Nanobody variants against a Hyphomicrobiales plasmid stabilization protein

A methionine, its flexible hydrophobic side chain projecting from a helix, marked the binding site on this target, a plasmid stabilization protein from Hyphomicrobiales. Charged residues lay along the same helix, with a strand and several loops beside it. The binder was a nanobody (VHH). All structures and binding effects described here were predicted from modelled interfaces rather than measured.

Target sequence: MTYRVTRRPRARKDLVALWSLIAADNETAADGVLDRIEGILRMLGEHPEAGRNRDEVSAGLRSFPVGNSVLFYRLQSDRLILVRVLSYGQDIEGAAFQ

Starting nanobody: QVQLQESGGGLVEAGGSLRLSCLGSGLTDEIFAYGWFRQAPGKEREFVASIDSDGGNTNYADSVKGRFTISRDNAKNTVYLQMSSLKPEDTAVYYCAGFYSRDGYVWGQGTQVTVSS

In silico complex, binder last:
């Protein structure tokens, strides 16, 4: 079963912030990071069970690491919903996962 | 252009161990992560494990966590799947995958693992 990938507004803001942080030093590297995330999101749409269960953080939440980032997503019907993109080691307990 | 070739599959008794290998050739510099997937007869292909190409982050399906270990030898351009405490339900064709930025991923031809009770 293939899930359609969508992004919450906060996840889109996370992606813009990530791009901007890296692009301050190297725009090509920033584009590459977003391209890798897109590739993993495509794989997760085909294999949504690949993400680690994160019910201890929020019910129904799953995560998958990509480079120095962690993708947080939920499954709803036939959709994979990207809710947050955080840096590795970022305090997830204080983050919103709406 | 990248090619992936799996090896190390075979018949093993329940409780046994097996190590799968995935040799990459061609333009492997473009791969940012590798994965192992498996497909049992009549079932959809499922994720097993993944590793970043620099060996940093790993991820495992819940069904194999604690029993399987993915690793990478950069010098040999090879990804391994060390399987321990094998169960009959681990019987499947195991596929190696290489992930490109944005454009998808490449598959090997697969190697059969059969776990007898």
């Amino acid at each position: 079963m293939t899930y359609r990938v969508t992004r919450r507004p906060r996840a889109r803001k996370d992606l813009v912030a990530l791009w901007s942080l890296i692009a301050a030093d190297n725009e090509t590297a920033a584009d590459g990071v977003l391209d890798r995330i897109e590739g993993i999101l495509r794989m997760l749409g085909e294999h949504p069970e690949a993400g680690r269960n994160r019910d201890e953080v929020s019910a129904g939440l799953r995560s998958f690491p990509v480079g120095n980032s962690v993708l947080f997503y939920r499954l709803q019907s036939d959709r994979l919903i990207l809710v947050r993109v955080l840096s590795y080691g970022q305090d997830i307990e204080g983050a919103a996962f709406q | 252009q990248v090619q992936l070739q799996e090896s190390g599959g075979g018949l093993v008794e329940a409780g046994g161990s097996l190590r799968l290998s995935c040799l990459g050739s061609g333009l492997t510099d473009e791969i940012f992560a590798y994965g192992w997937f498996r497909q049992a007869p009549g079932k959809e292909r499922e994720f097993v494990a993944s590793i970043d190409s620099d060996g940093g982050n790993t991820n495992y399906a819940d069904s194999v966590k604690g029993r399987f270990t993915i690793s990478r030898d950069n010098a040999k351009n090879t990804v391994y799947l060390q399987m321990s405490s094998l169960k009959p339900e681990d019987t499947a064709v195991y596929y190696c995958a290489g992930f490109y930025s944005r454009d998808g991923y490449v598959w090997g031809q697969g190697t059969q693992v059969t776990v007898s009770s």

Residues are numbered sequentially along each chain, without an antibody numbering scheme, and every mutation was in the binder. At the start, the binder's F37, F99 and Y105 surrounded the methionine, target M43. CDR1 and CDR3 lay along the helix, while CDR2 met target residues F64 to G67. Each variant was built on the best design so far and compared with it.

1. S101R replaced a CDR3 serine that rested against target D35. Predicted binding after the mutation was weaker, and it was dropped. The arginine lay against target R36 instead, and framework residues E44 and R45 lost their hydrogen bonds to target M1 and H47. A long cation beside another arginine may have nudged the binder out of place.

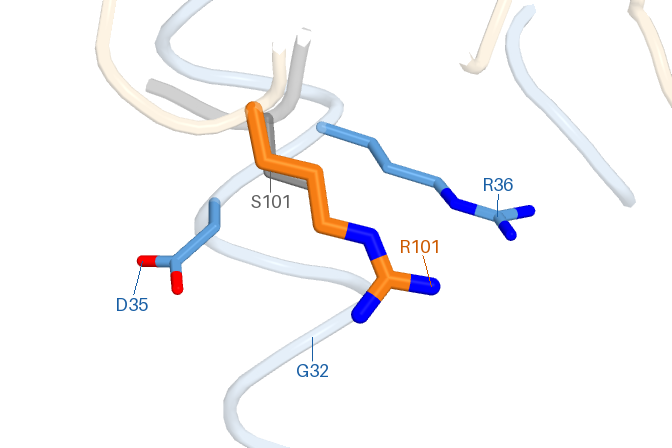
S101R beside target G32, D35 and R36, with the old side chain in gray, the new one in orange and the target's residues in blue. Dashes in these pictures mark polar contacts in a single prediction; the text follows the consensus of the predictions, so the two can differ.

2. N57F/S101Q/Y105K changed the same serine and residues on either side of the interface. N57 had touched target P65 and hydrogen-bonded to the G67 backbone, while Y105 had covered target M43 and bonded to E46. The modelled hold on the target became far looser. No reliable pose emerged, so blame could not be assigned, although phenylalanine cannot make asparagine's side-chain hydrogen bonds.

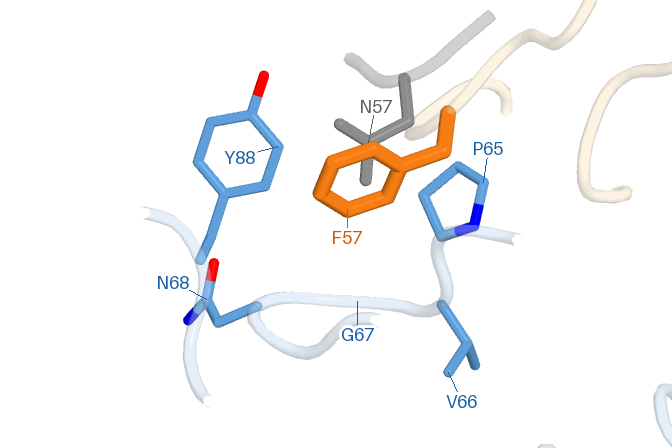
N57F among target P65, V66, G67, N68 and Y88.

3. D52E/R102S/Y105A lengthened a CDR2 aspartate that grazed target G67 and trimmed Y105 and R102. The arginine had formed a salt bridge with target D35, touched E38, and bonded through its backbone to D35 and R42. Predicted affinity fell sharply. The binder could not be placed with confidence; removing two large CDR3 side chains together may have left too little against the helix.

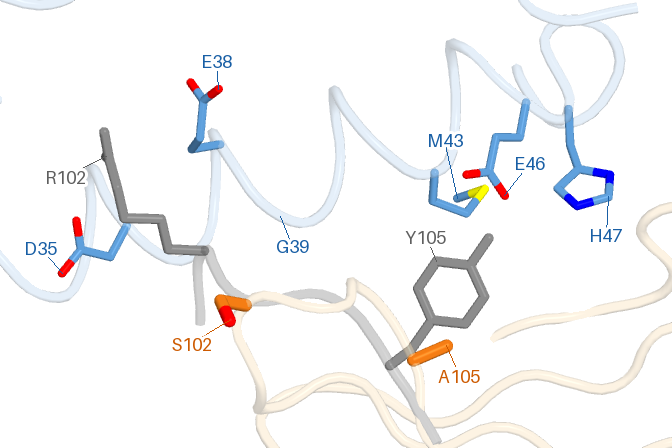
R102S and Y105A laid onto the earlier design's pose, near target D35, E38, M43 and E46.

4. S50N/N59S/S101R combined the arginine substitution with two in CDR2. Binder S50 had brushed target F64, and N59 had lain on F64 and P65 while bonding to the backbone of target A50. This variant's computed affinity decreased greatly, and its pose was uncertain. S101R had been unfavorable alone, and the shorter serine at 59 may have compounded that.

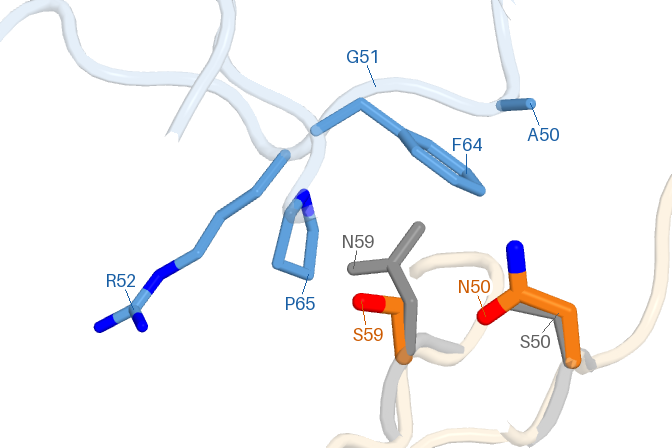
N59S and S50N laid onto the earlier design's pose, near target A50, R52, F64 and P65.

5. D52N/N57D/Y105I moved a negative charge within CDR2, from the edge of target G67 to the residue bonded to its backbone, and replaced the tyrosine over target M43. The model indicated a much weaker interface and gave no dependable pose. Aspartate lacks asparagine's hydrogen-bond donor, which might matter at 57, but its effect was not isolated.

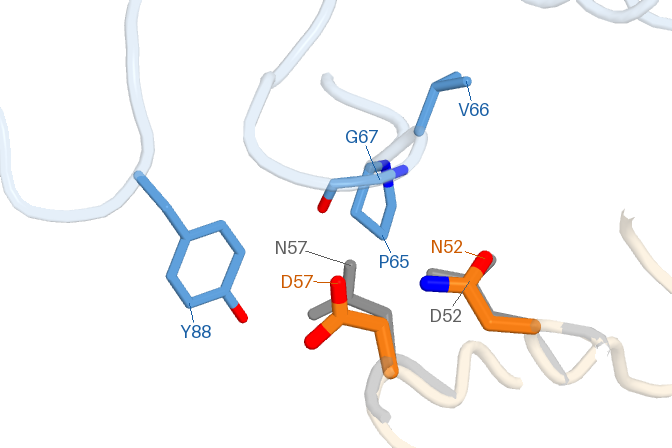
N57D and D52N laid onto the earlier design's pose, near target P65, V66, G67 and Y88.

6. D52E/R102S/D103R again extended the aspartate near target G67 and removed the arginine paired with target D35. D103 had made no steady contact. Binding was predicted to be stronger, and this became the best design so far. E52 reached the G67 backbone with a hydrogen bond, plausibly thanks to its extra length. S102 gave up the D35 contacts but kept those with target E38 and R42, and R103 only skimmed R42. The salt bridge was therefore dispensable here. The contrast with variant 3 pointed to retaining Y105, adding R103, or both.

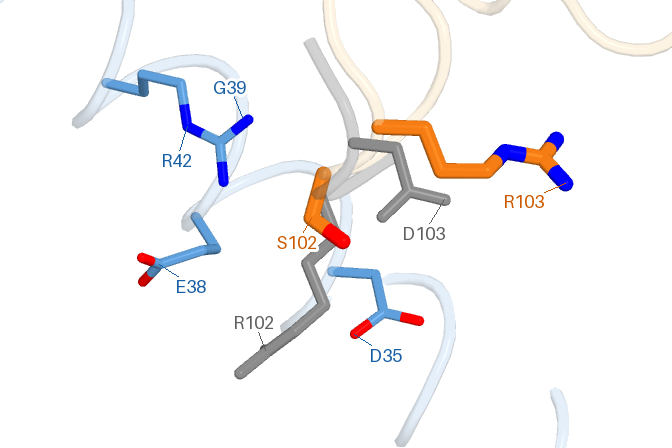
R102S and D103R beside target D35, E38, G39 and R42.

7. F32W/N59Y/F99M altered F32, which lay on target R36 and I40, N59, which lay on target F64 and P65, and F99, which lay on target M43. Predicted affinity dropped steeply. The binder adopted a different pose, with W32 against target R7, R12, L15 and V16, Y59 against A17 and S20, and M99 against W19. The larger rings may not have fitted the original site.

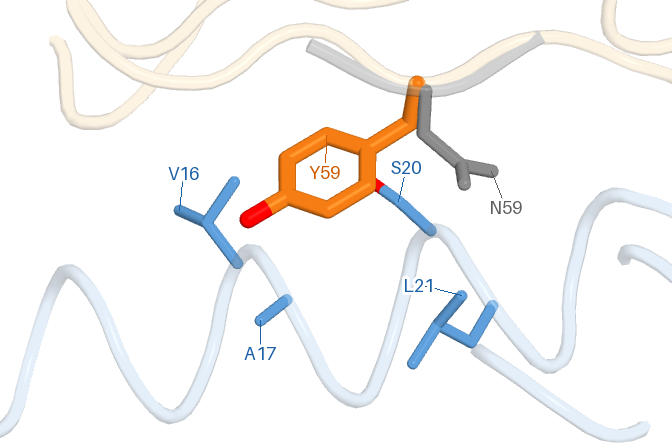
N59Y near target V16, A17, S20 and L21, with the old binder laid onto the new pose.

8. E52S/G104E shortened the glutamate bonded to target G67 and gave a side chain to a CDR3 glycine just touching target R42. The variant's expected affinity decreased greatly, with no trustworthy pose. Serine was probably too short to reach G67, and the loop may also have needed glycine's flexibility.

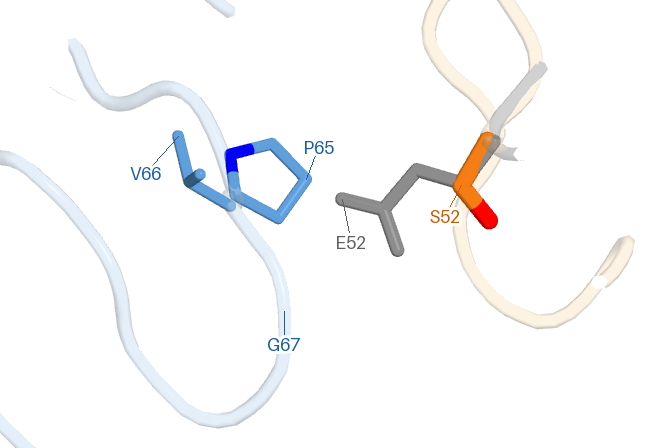
E52S laid onto the earlier design's pose, near target P65, V66 and G67.

9. A33M lengthened a CDR1 alanine that had no steady contact with the target. The model indicated a stronger interface, and the mutation was kept. M33 packed against target I40 and F64, apparently filling a hydrophobic gap between helix and strand that alanine could not reach. Binder E52 also came against target V66, and S102 gained a backbone hydrogen bond with target D35.

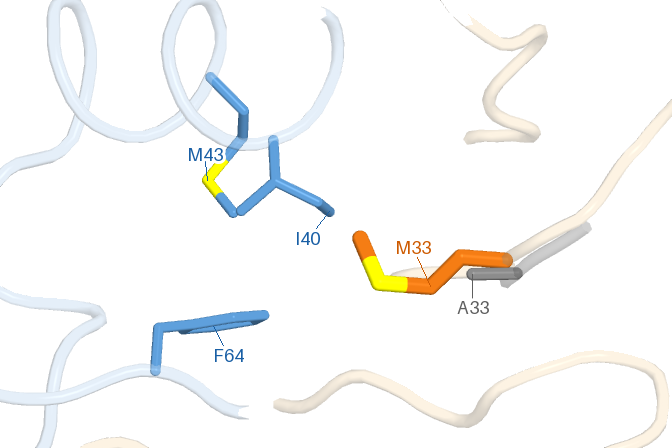
A33M among target I40, M43 and F64.

10. N59Y, this time alone, replaced the asparagine that touched target F64 and P65 and bonded to the A50 backbone. Predicted binding was far weaker. The tyrosine kept P65 but left A50 and F64 for target G67 and Y88. Binder N57 lost its packing on P65, E52 lost V66, and F47 lost a hydrogen bond to target E49. Although binder F37 gained contact with M43, the ring seemed to crowd its neighbors out of position.

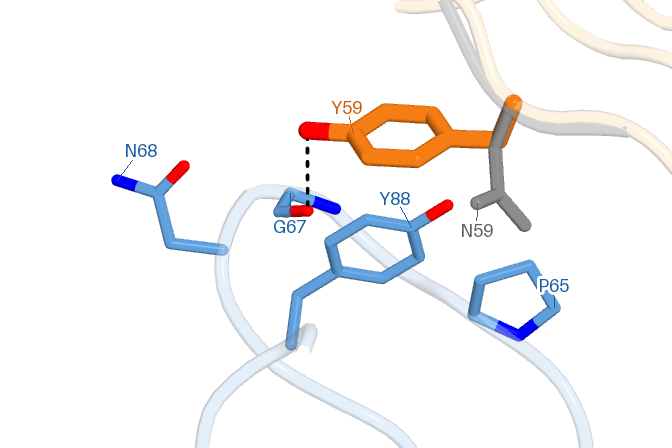
N59Y near target P65, G67, N68 and Y88, with the old binder laid onto the new pose.

11. D29S/T58I/Y100L changed one residue in each CDR. T58 had grazed target P65, and the others had no steady contact. The computed hold on the target tightened, and all three mutations were carried forward. None of the new side chains touched the target consistently. Elsewhere, binder N57 gained packing on target Y88 and S101 on R36, while E52 lost V66. The contacts did not clearly explain the gain, which may have come from loop shape.

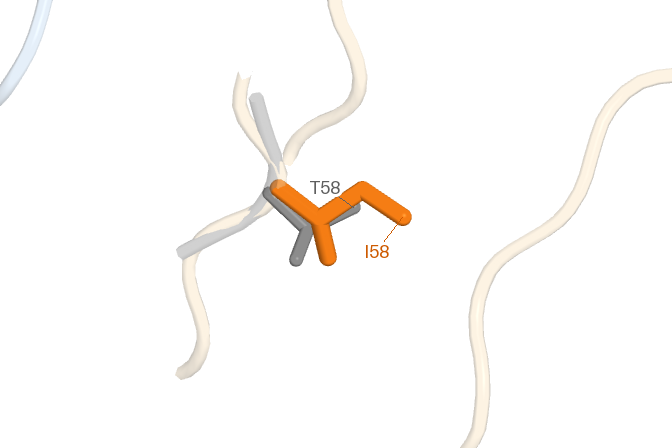
T58I, with no target residue close enough to be drawn.

12. F32D/S101Y/Y105M replaced residues along the target helix: F32 on R36 and I40, S101 on D35 and R36, and Y105 on M43 and E46. Predicted affinity fell a long way, and no pose was convincing. Putting a charge against hydrophobic I40 was a plausible cause, as was forcing a ring into the serine's place.

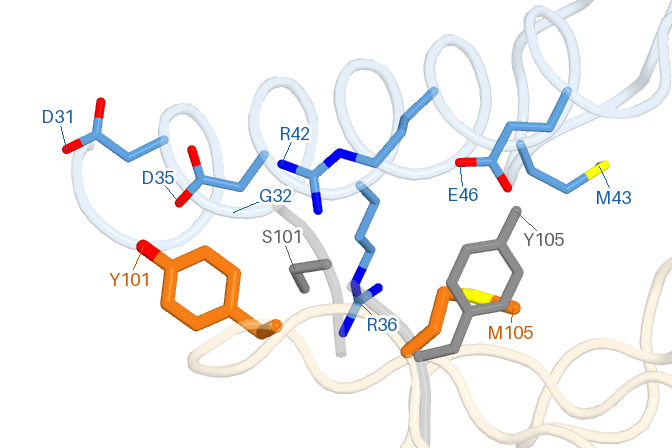
S101Y and Y105M laid onto the earlier design's pose, near target D35, R36, R42, M43 and E46.

13. M33F/N57W/S102K changed the methionine on target I40 and F64, the asparagine on target P65, G67 and Y88, and the serine beside target D35, E38 and R42. The variant's modelled affinity decreased markedly. F33 kept F64 but lost I40, W57 lost the hydrogen bond to Y88, and K102 packed on D35 instead of E38. Binder S101 also left R36. Rigid rings may have fitted less well than the side chains they replaced.

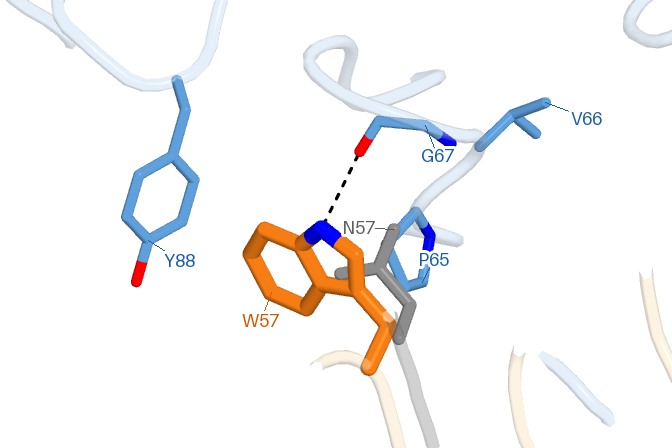
N57W beside target P65, V66, G67 and Y88.

14. F32E/S102Y/G104L put an acid in place of the ring on target R36 and I40, and enlarged the small CDR3 residues near target R42. The model indicated a greatly weakened interface, without a settled pose. As in variant 12, an acid at 32 may have suited I40 poorly, though the added CDR3 bulk could equally have been responsible.

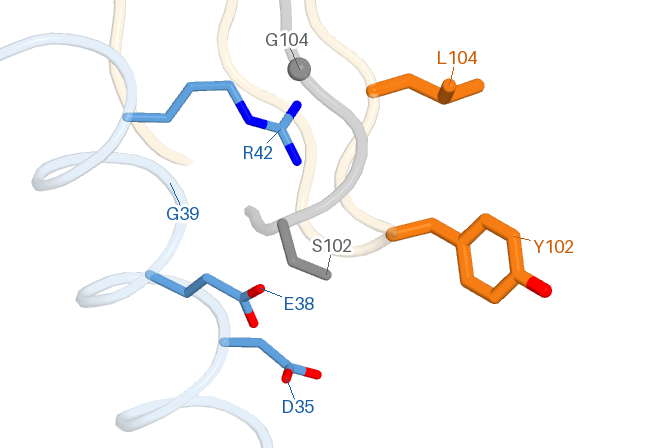
S102Y and G104L laid onto the earlier design's pose, near target D35, E38, G39 and R42.

15. E52H/N57W/S102Y placed rings at the CDR2 positions bonded to target G67 and at the serine beside target D35, E38 and R42. Predicted binding was much weaker. H52 touched V66 but lost the G67 bond, and W57 lost P65 and the bond to Y88. Y102 merely brushed R42, and binder S101 left R36. The added bulk apparently came at the cost of well-placed hydrogen bonds.

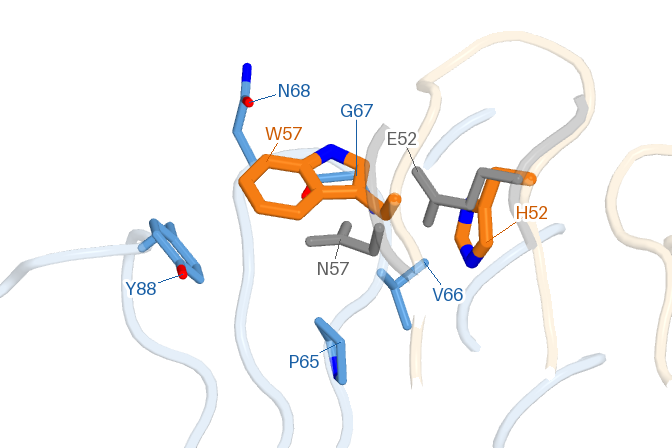
N57W and E52H beside target P65, V66, G67, N68 and Y88.

16. T28V/S101G/Y105P changed a CDR1 threonine with no steady contact, the serine on target D35 and R36, and the tyrosine on target M43 and E46. The predicted hold was about the same, and the variant was not adopted. G101 sat lightly against the helix, P105 kept M43, and V28 remained out of contact. The pose shifted: binder F37 gained target M43 and A50, and E44 gained E49, but F32 and M33 lost I40, and M33 also lost F64. Gains and losses may have cancelled.

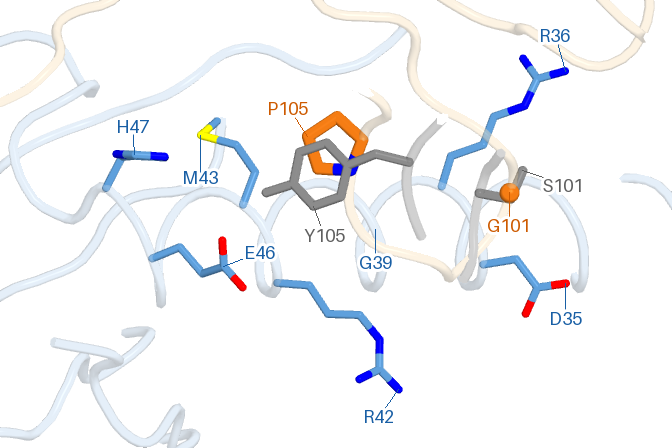
S101G and Y105P near target D35, R36, G39, R42, M43 and E46.

17. S101G/Y105T again removed the side chain against target D35 and R36, and put threonine in place of the tyrosine on target M43 and E46. Predicted affinity rose, and both mutations were kept. G101 skimmed D35, R36, G39 and R42, while T105 made no steady contact. Binder F37 gained packing on M43, and S102 gained a backbone hydrogen bond to D35. Smaller residues may have let the binder settle against the helix without sacrificing I40 and F64, though neither mutation was tested alone.

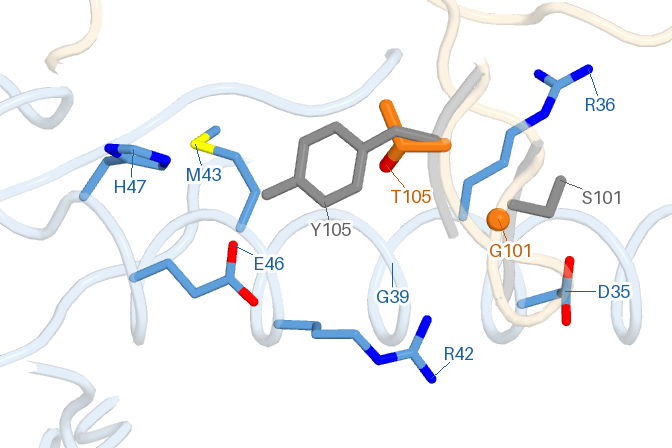
S101G and Y105T near target D35, R36, G39, R42, M43 and E46.

Variant 17 was the best design overall, with a confidently modelled interface and far stronger predicted binding than the start. It carried D29S/A33M/D52E/T58I/Y100L/S101G/R102S/D103R/Y105T.

Final nanobody: QVQLQESGGGLVEAGGSLRLSCLGSGLTSEIFMYGWFRQAPGKEREFVASIESDGGNINYADSVKGRFTISRDNAKNTVYLQMSSLKPEDTAVYYCAGFLGSRGTVWGQGTQVTVSS

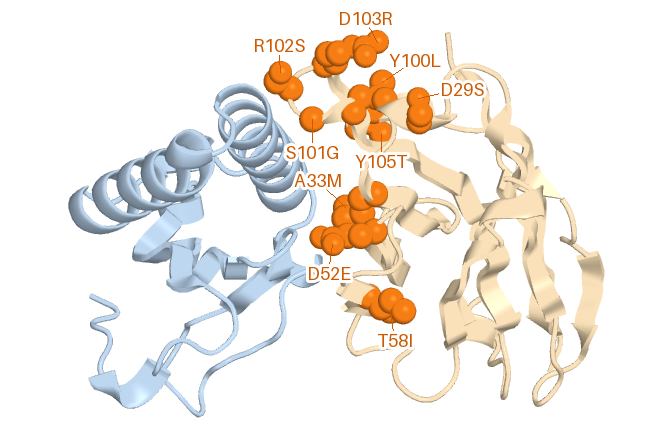
The whole final complex, with the target in pale blue, the binder in pale orange and the side chains that differ from the start as orange spheres.

The predictions favored hydrophobic cover for target I40, M43 and F64. Binder F32 lay on R36 and I40, the flexible M33 bridged I40 and F64, and F37 and F99 lay on M43. The framework contributed further contacts, through F37 and R45 on target H47, F47 on target A50, and E44 on target M1.

Around target P65, G67 and Y88, the predictions favored polar side chains of suitable reach: glutamate at binder position 52 and asparagine at 57 for hydrogen bonds, and a compact asparagine at 59. Along target D35 to R42, they favored glycine at 101 and serine at 102, relying on hydrogen bonds rather than a salt bridge. In that setting, position 105 did not need its tyrosine.

The clearest mutations to avoid were arginine at 101 and tyrosine at 59, each predicted to weaken binding alone. Acids at 32, rings at 33, 52, 57, 101 or 102, and replacements for G104 also fared poorly, but only in combination with other mutations, so those cautions were less certain.